# Reshaping a minibinder against a CheW-like domain

The binder in this story covers a mostly nonpolar stretch of a CheW-like domain-containing protein from Methylococcales. Strands and their adjoining loops present valines, a phenylalanine, an isoleucine and a proline, mixed with threonines and asparagines. Against them lies a 71-residue minibinder, making contact through its first two helices and the connecting loop.

The target: MKVPAWIMSITDTVSVSVGEFELVHILTDTPVLFTVPTAPNYCQQVFVWQNKIIPVMNLATRFGLPEKSDNFIVSIFAYRTEKTEQIEYGALFLTATPSRIEVGNTQACPLSTNLTAWTPYIRCCFQDTKTKKATPILNLERLFASQNNL

The starting binder: MLTEKEEEWLEMLELLMEYMLEKGVSPKAIAKAFKNQYKEKGGFSKKALKKIFKKLKKFSDDDDLDDFLDD

This is the structural model for those sequences.
Amino acid sequence: MKVPAWIMSITDTVSVSVGEFELVHILTDTPVLFTVPTAPNYCQQVFVWQNKIIPVMNLATRFGLPEKSDNFIVSIFAYRTEKTEQIEYGALFLTATPSRIEVGNTQACPLSTNLTAWTPYIRCCFQDTKTKKATPILNLERLFASQNNL
Amino acid sequence: MLTEKEEEWLEMLELLMEYMLEKGVSPKAIAKAFKNQYKEKGGFSKKALKKIFKKLKKFSDDDDLDDFLDD
Repeated sequence: MKVPAWIMSITDTVSVSVGEFELVHILTDTPVLFTVPTAPNYCQQVFVWQNKIIPVMNLATRFGLPEKSDNFIVSIFAYRTEKTEQIEYGALFLTATPSRIEVGNTQACPLSTNLTAWTPYIRCCFQDTKTKKATPILNLERLFASQNNL
Repeated sequence: MLTEKEEEWLEMLELLMEYMLEKGVSPKAIAKAFKNQYKEKGGFSKKALKKIFKKLKKFSDDDDLDDFLDD
């Protein structure tokens, strides 16, 4: 049985995934970004969307990956927190428009050893049929926890 | 009197100001960040920025914020 998901590029060579309903908007234009003094360097920028402050995270910076693209697409994600069951929002810098995929249980694989630092922030991994690479499925609640004061 | 676009910018800056204050950013650091944003990227009103600086003075022990936009 396969389930729909989104696959998203964060560098030329590294992709991540979220569930079908976690991607809520793909912004067609770069939003007006504001820098928050004292924020971590991988999540220094926010923008206003629907009267909410949405943090934008750079996963390549967070995990020390090489960045070669000057062009970013910003996408907005929604997730539930376990404590409040409220919907929270976060955003990511992506290097390409997200693509729809279907992922089956037979694609489950271990996390690549070079991605060990990702372990607290992922749900699991699957091997992408196109690239044959282990692709992490993000745990958005854990990824954005420090930004939301959960 | 603010235009419609200037009011939209003021509303955005108010949300950002409240967010940054809640995160413990000092009023002076917020004012500097907003001034740098205005200088580097433009797009928002100097009038809206002045109104935000007046609001930031409510949270500051110093009263030097009035001069931020004159240069």

All structures and rankings here come from computation, and no affinity has been measured. Each mutant is built on and compared with the reference, the leading design at that moment. Mutations are always in the binder.

## 1. What do asparagine in place of Lys23 and phenylalanine in place of Val25 do?

Lys23, in the first helix, hydrogen-bonds to the backbone of target Gln147, while Val25, in the loop, rests on target Pro37. The mutant is a far poorer predicted binder. It has no reliable placement on the target. The shortened side chain at 23 or the bulky ring at 25 could be responsible.

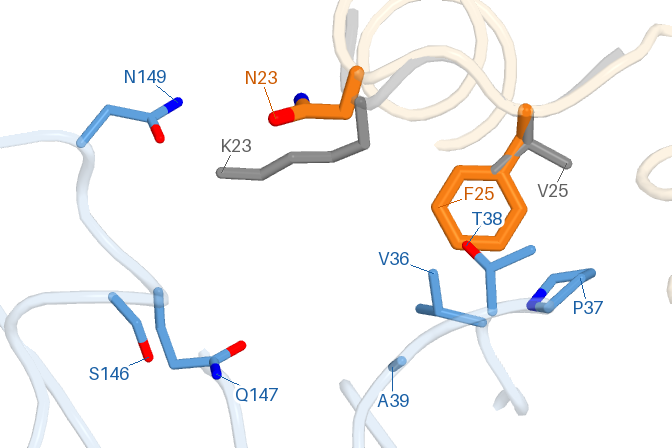
Asn23 and Phe25 laid onto the reference pose near target Pro37 and Gln147, with old side chains gray, new ones orange and target residues blue. Here and below, any dashes link polar atoms that lie close in one sampled model; the description keeps to bonds found in a majority of the models.

## 2. What about valine in place of both Met12 and Met20?

In the first helix, Met12 contacts target Phe34 and Val48, and Met20 contacts target Val36 and Pro37. Predicted affinity decreases sharply, and the binding geometry becomes uncertain. Valine may lack the reach needed at one or both sites.

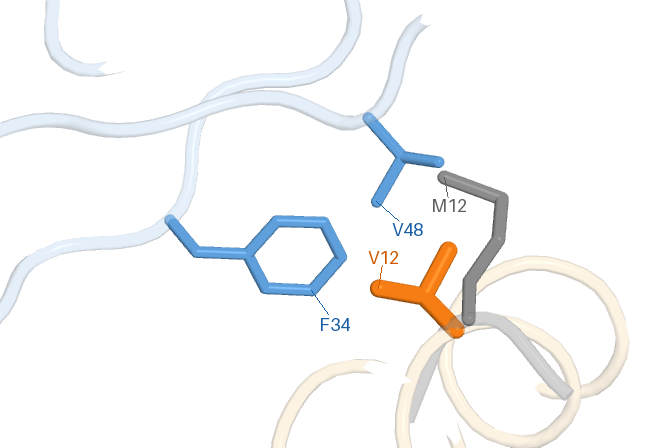
Valine in place of Met12, beside target Phe34 and Val48.

## 3. How does valine fare in place of Leu15?

Leu15, also in the first helix, leans on target Asn51. Predicted affinity is much lower, with no dependable pose to inspect. Valine is shorter and branches next to the backbone, so it may fall short of the target or sit less comfortably in this turn of helix.

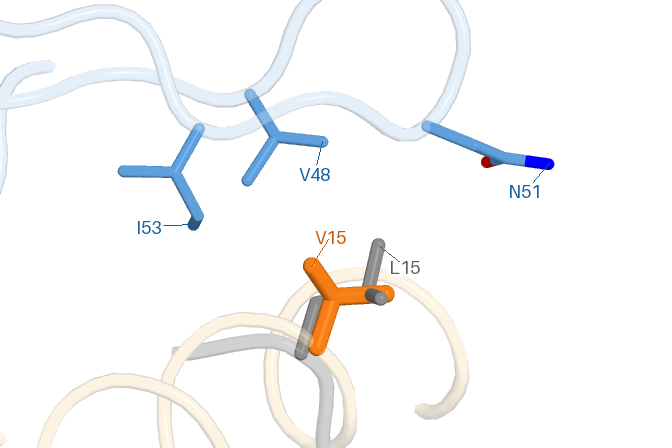
Valine in place of Leu15, near target Val48, Asn51 and Ile53.

## 4. What happens with histidine in place of Val25?

Val25 supplies the loop's contact with target Pro37. This mutant is a much poorer predicted binder, and its position on the target is unresolved. Both designs with a ring at 25 fare badly, suggesting that the spot suits a compact, nonpolar side chain.

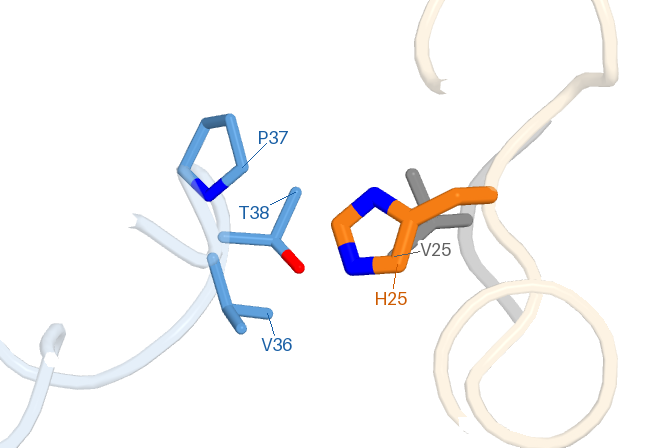
Histidine in place of Val25, near target Val36, Pro37 and Thr38.

## 5. What comes of isoleucine in place of Met12 and valine in place of Leu16?

Both original residues touch target Phe34 and Val48, and Leu16 also reaches target Ile53. Predicted affinity increases, and this mutant becomes the reference.

Ile12 keeps methionine's partners, while Val16 retains only target Phe34. The binder's own Phe34, in the second helix, now meets that ring too. The more compact pair may let both helices settle around it, though neither mutation can be credited separately.

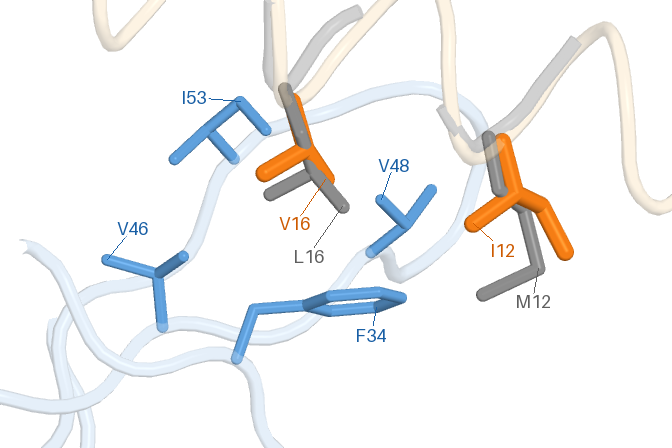
Isoleucine in place of Met12 and valine in place of Leu16, against target Phe34, Val46, Val48 and Ile53.

## 6. Does glutamine in place of Lys41 matter?

Lys41, in the second helix, has no persistent partner on the target. Predicted affinity is essentially unchanged, so lysine stays. Glutamine finds no lasting contact either, which probably explains why removing the charge matters little.

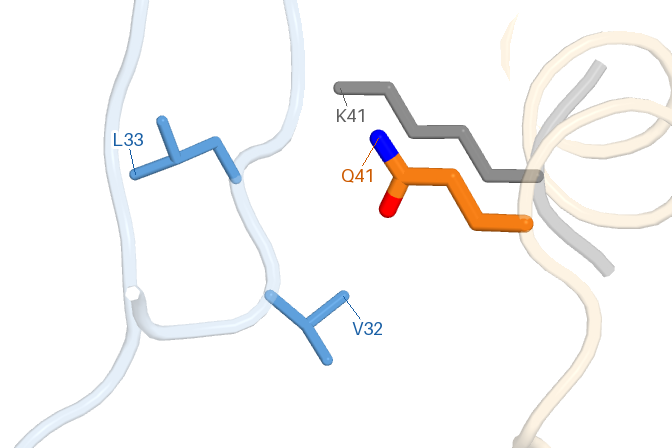
Glutamine in place of Lys41, with target Val32 and Leu33.

## 7. What about serine in place of Lys23 and leucine in place of Ala29?

In this reference, Lys23 lies against target Leu150, and Ala29 in the second helix makes no regular contact. The mutant is about as good a predicted binder, and neither mutation is kept. Ser23 grazes target Thr38 and Leu29 brushes target Pro37, contacts that seem too marginal to count.

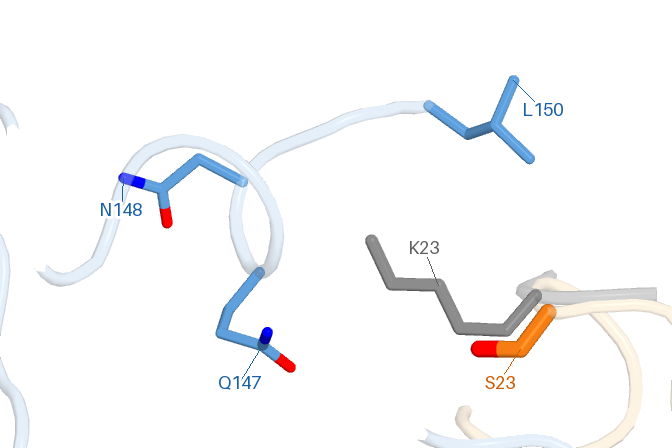
Serine in place of Lys23, with target Gln147, Asn148 and Leu150.

## 8. How does glutamine do in place of Leu15?

Leu15 now touches target Val48 and Asn51. Predicted affinity holds level, and the reference stands. Gln15 keeps the Val48 contact. Given the earlier result with valine, length or helix compatibility may matter more here than being strictly nonpolar.

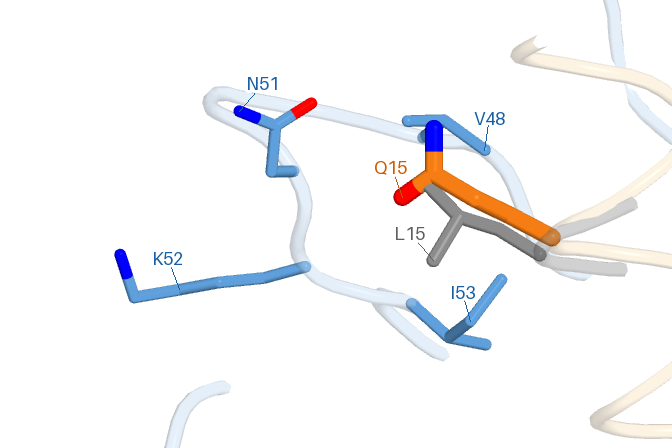
Glutamine in place of Leu15, near target Val48, Asn51 and Ile53.

## 9. What does threonine in place of Gln37 do?

From the second helix, Gln37 hydrogen-bonds to the backbone of target Leu33 and lies against target Phe34. The mutant is a better predicted binder and takes over as the reference.

Thr37 gives up the hydrogen bond but stays on the ring, and the binder's loop residue Phe44 gains a contact with target Val32. A shorter side chain plausibly lets this part of the binder draw closer, with nonpolar packing more than repaying the lost bond.

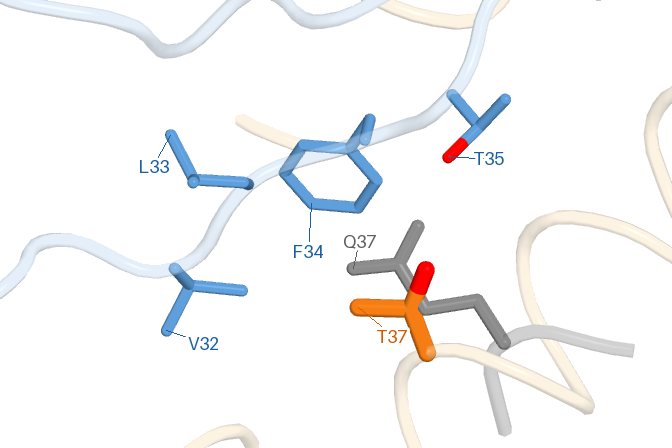
Threonine in place of Gln37, alongside target Val32, Leu33, Phe34 and Thr35.

## 10. What happens with methionine in place of Leu15?

Leu15 at this point contacts target Val48, Asn51 and Ile53. Predicted affinity is about the same, so leucine remains. Met15 trades Ile53 for target Lys52, while binder Tyr19 picks up target Val46 and binder Val25 picks up target Thr38. Another long side chain appears to serve equally well, and the added contacts bring no clear benefit.

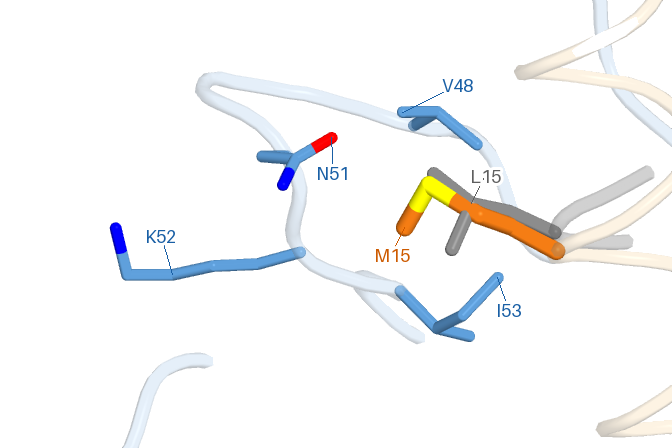
Methionine in place of Leu15, near target Val48, Asn51, Lys52 and Ile53.

## 11. What comes of isoleucine in place of Leu13 and tyrosine in place of Phe44?

Leu13, in the first helix, presses on target Phe34, and Phe44 covers target Val32. Predicted affinity is lower, and the mutations are dropped. Ile13 still meets target Phe34, but Tyr44 leaves Val32 and only skims that ring. Its hydroxyl may be awkward in a nonpolar contact, although the new branching at 13 could also contribute.

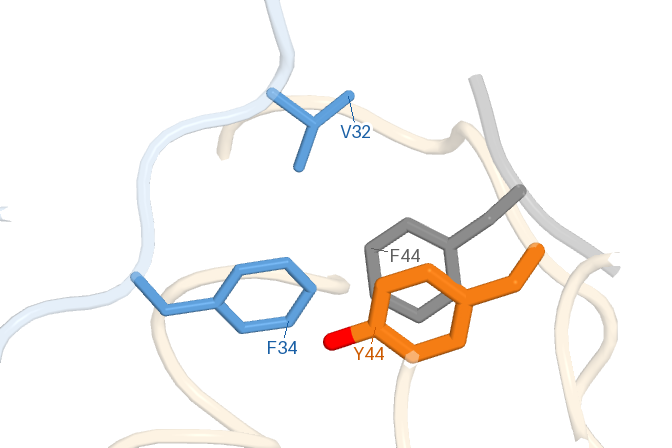
Tyrosine in place of Phe44, with target Val32 and Phe34.

## 12. How does tyrosine fare in place of the binder's Phe34?

This residue touches the target's Phe34. Predicted affinity hardly moves, and phenylalanine is retained. Tyrosine preserves the contact between the rings, so there is apparently room for its hydroxyl but little to gain from it.

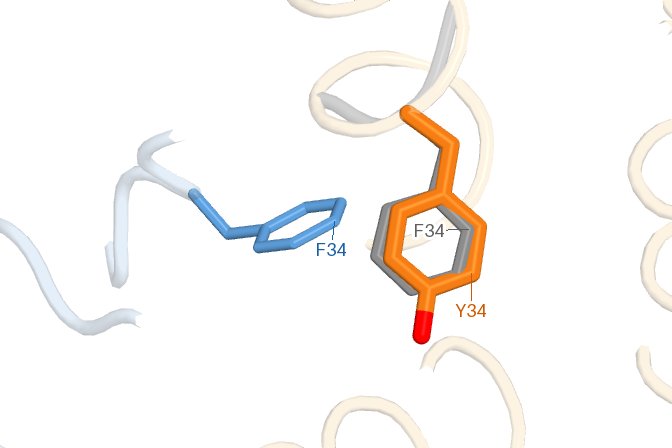
Tyrosine in place of binder Phe34, next to target Phe34.

## 13. What about methionine in place of Tyr19 and isoleucine in place of binder Phe34?

Tyr19 spans target Val36 and Ile53 from the first helix, and binder Phe34 meets target Phe34. The result is a comparable predicted binder, leaving the reference unchanged. Met19 keeps tyrosine's partners and adds target Val46 and Leu150, while Ile34 stays on target Phe34. Unless the effects cancel, both sites seem to accept nonpolar bulk without an aromatic ring.

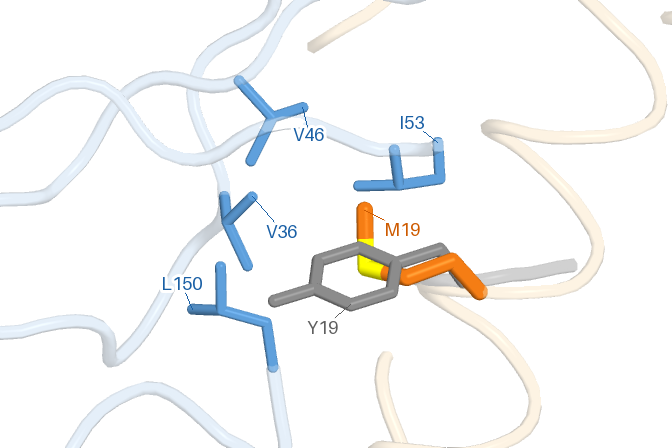
Methionine in place of Tyr19, among target Val36, Val46, Ile53 and Leu150.

## 14. What does asparagine in place of Lys23 do by itself?

Lys23 now makes only glancing contact with target Thr38 and Asn149. Predicted affinity is similar, and the mutation is not adopted. Asn23 forms a backbone hydrogen bond with target Thr38, which binder Val25 also touches. This tolerance points toward Phe25 as the problem in the first mutant, though the reference has changed since then.

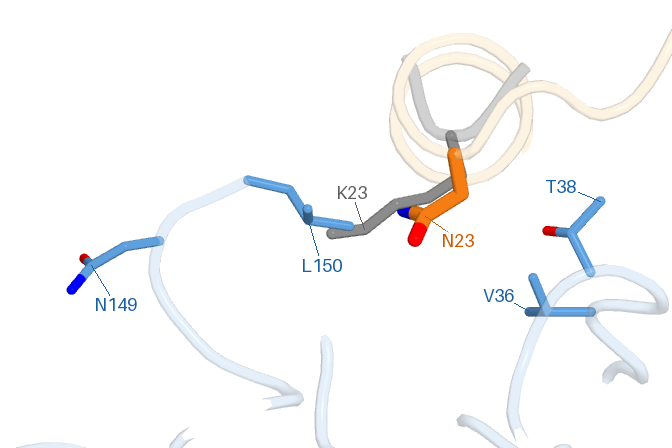
Asparagine in place of Lys23, near target Val36, Thr38, Asn149 and Leu150.

## 15. What happens with phenylalanine in place of Val16 and lysine in place of Thr37?

Val16 and Thr37 both sit against target Phe34. Predicted affinity decreases steeply, and the reference stays.

Phe16 spreads across target Phe34, Val46, Phe47, Val48 and Ile53. Lys37 touches target Val32 and Phe34 and restores the hydrogen bond to Leu33. Binder Tyr19 and Lys23 gain contacts too, but Leu13 loses target Phe34 and Phe44 loses target Val32. One or both larger side chains may be propping the binder away from its earlier fit.

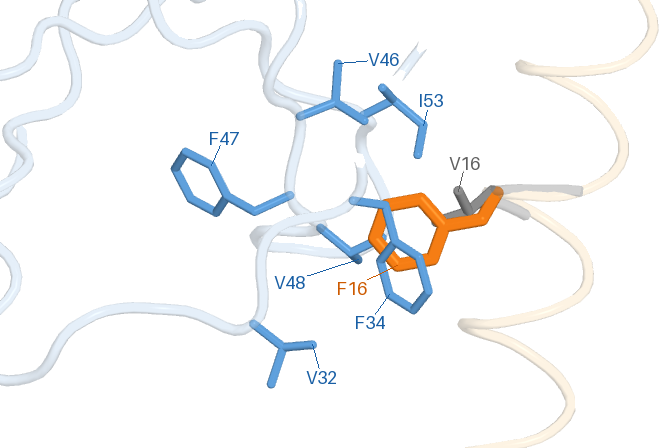
Phenylalanine in place of Val16, among target Phe34, Val46, Phe47, Val48 and Ile53.

## 16. How does glutamine in place of Leu15 do alongside Thr37?

Leu15 lies against target Val48, Asn51 and Ile53. The mutant is neither a better nor a poorer predicted binder, and leucine stays. Gln15 holds only Asn51, while binder Val25 gains target Thr38. The nonpolar contacts at 15 appear dispensable when the replacement is long enough.

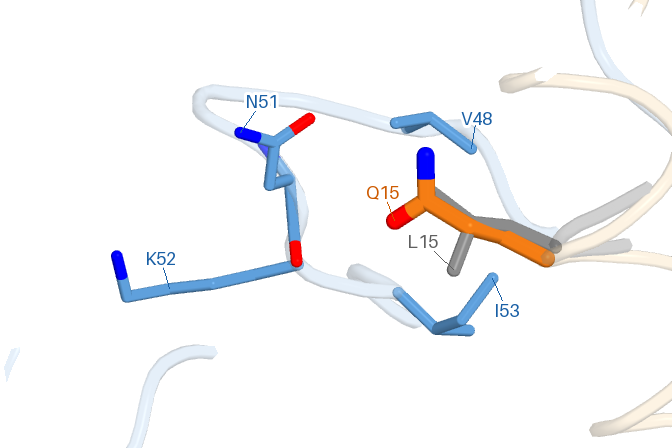
Glutamine in place of Leu15, with target Val48, Asn51, Lys52 and Ile53.

## 17. What does glutamine in place of Tyr19 do?

Tyr19 covers target Val36 and Ile53. Predicted affinity is far lower, and no convincing bound arrangement emerges. Methionine, of similar length, was tolerated here in a double mutant, so the likely trouble is placing a polar amide against nonpolar side chains.

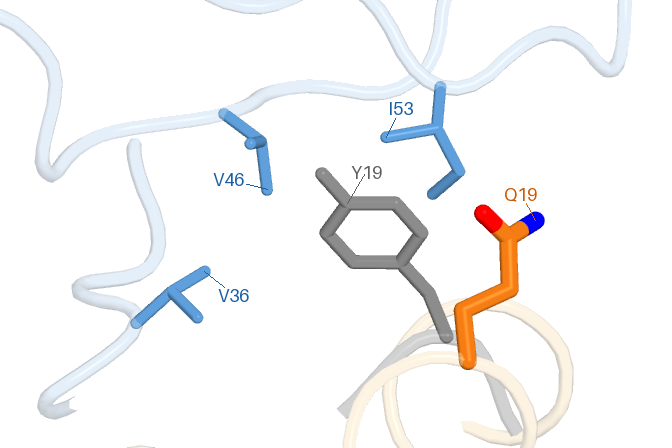
Glutamine in place of Tyr19, laid onto the reference pose near target Val36, Val46 and Ile53.

## What the target asks of a binder

The best design is mutant 9, carrying isoleucine in place of Met12, valine in place of Leu16 and threonine in place of Gln37. It is a far better predicted binder than the start, with a confidently modelled interface.

Its sequence: MLTEKEEEWLEILELVMEYMLEKGVSPKAIAKAFKNTYKEKGGFSKKALKKIFKKLKKFSDDDDLDDFLDD

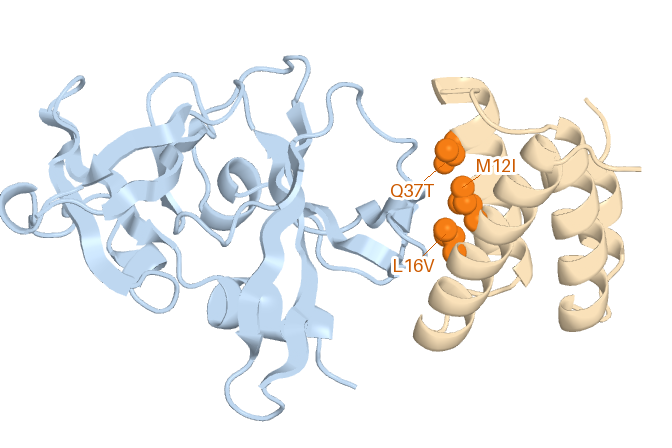
The final complex, with the target pale blue, the binder pale orange and side chains that differ from the start as orange spheres.

The predictions favor close, largely nonpolar packing around target Phe34, supplied by binder Leu13, Val16, Phe34 and Thr37. Compact residues suit 16 and 37, with Val16 accompanied by Ile12 on target Val48, while binder position 34 accepts either an aromatic ring or, in the pairing tried, isoleucine. Nearby, binder Trp9 and Phe44 cover target Val32.

Target Val36 and Ile53 favor a large, mostly nonpolar residue at binder position 19, with Met20 alongside, and target Pro37 favors a small one at 25. Position 15 does well with leucine, methionine or glutamine, and positions 23 and 41 tolerate the polar swaps tried on the later references.

The predictions argue against rings at 25, valine at 15 and glutamine at 19. They also disfavor three pairings: valines at 12 and 20, Ile13 with Tyr44, and Phe16 with Lys37. On this surface, a snug modelled fit seems to matter more than extra contacts or an added hydrogen bond.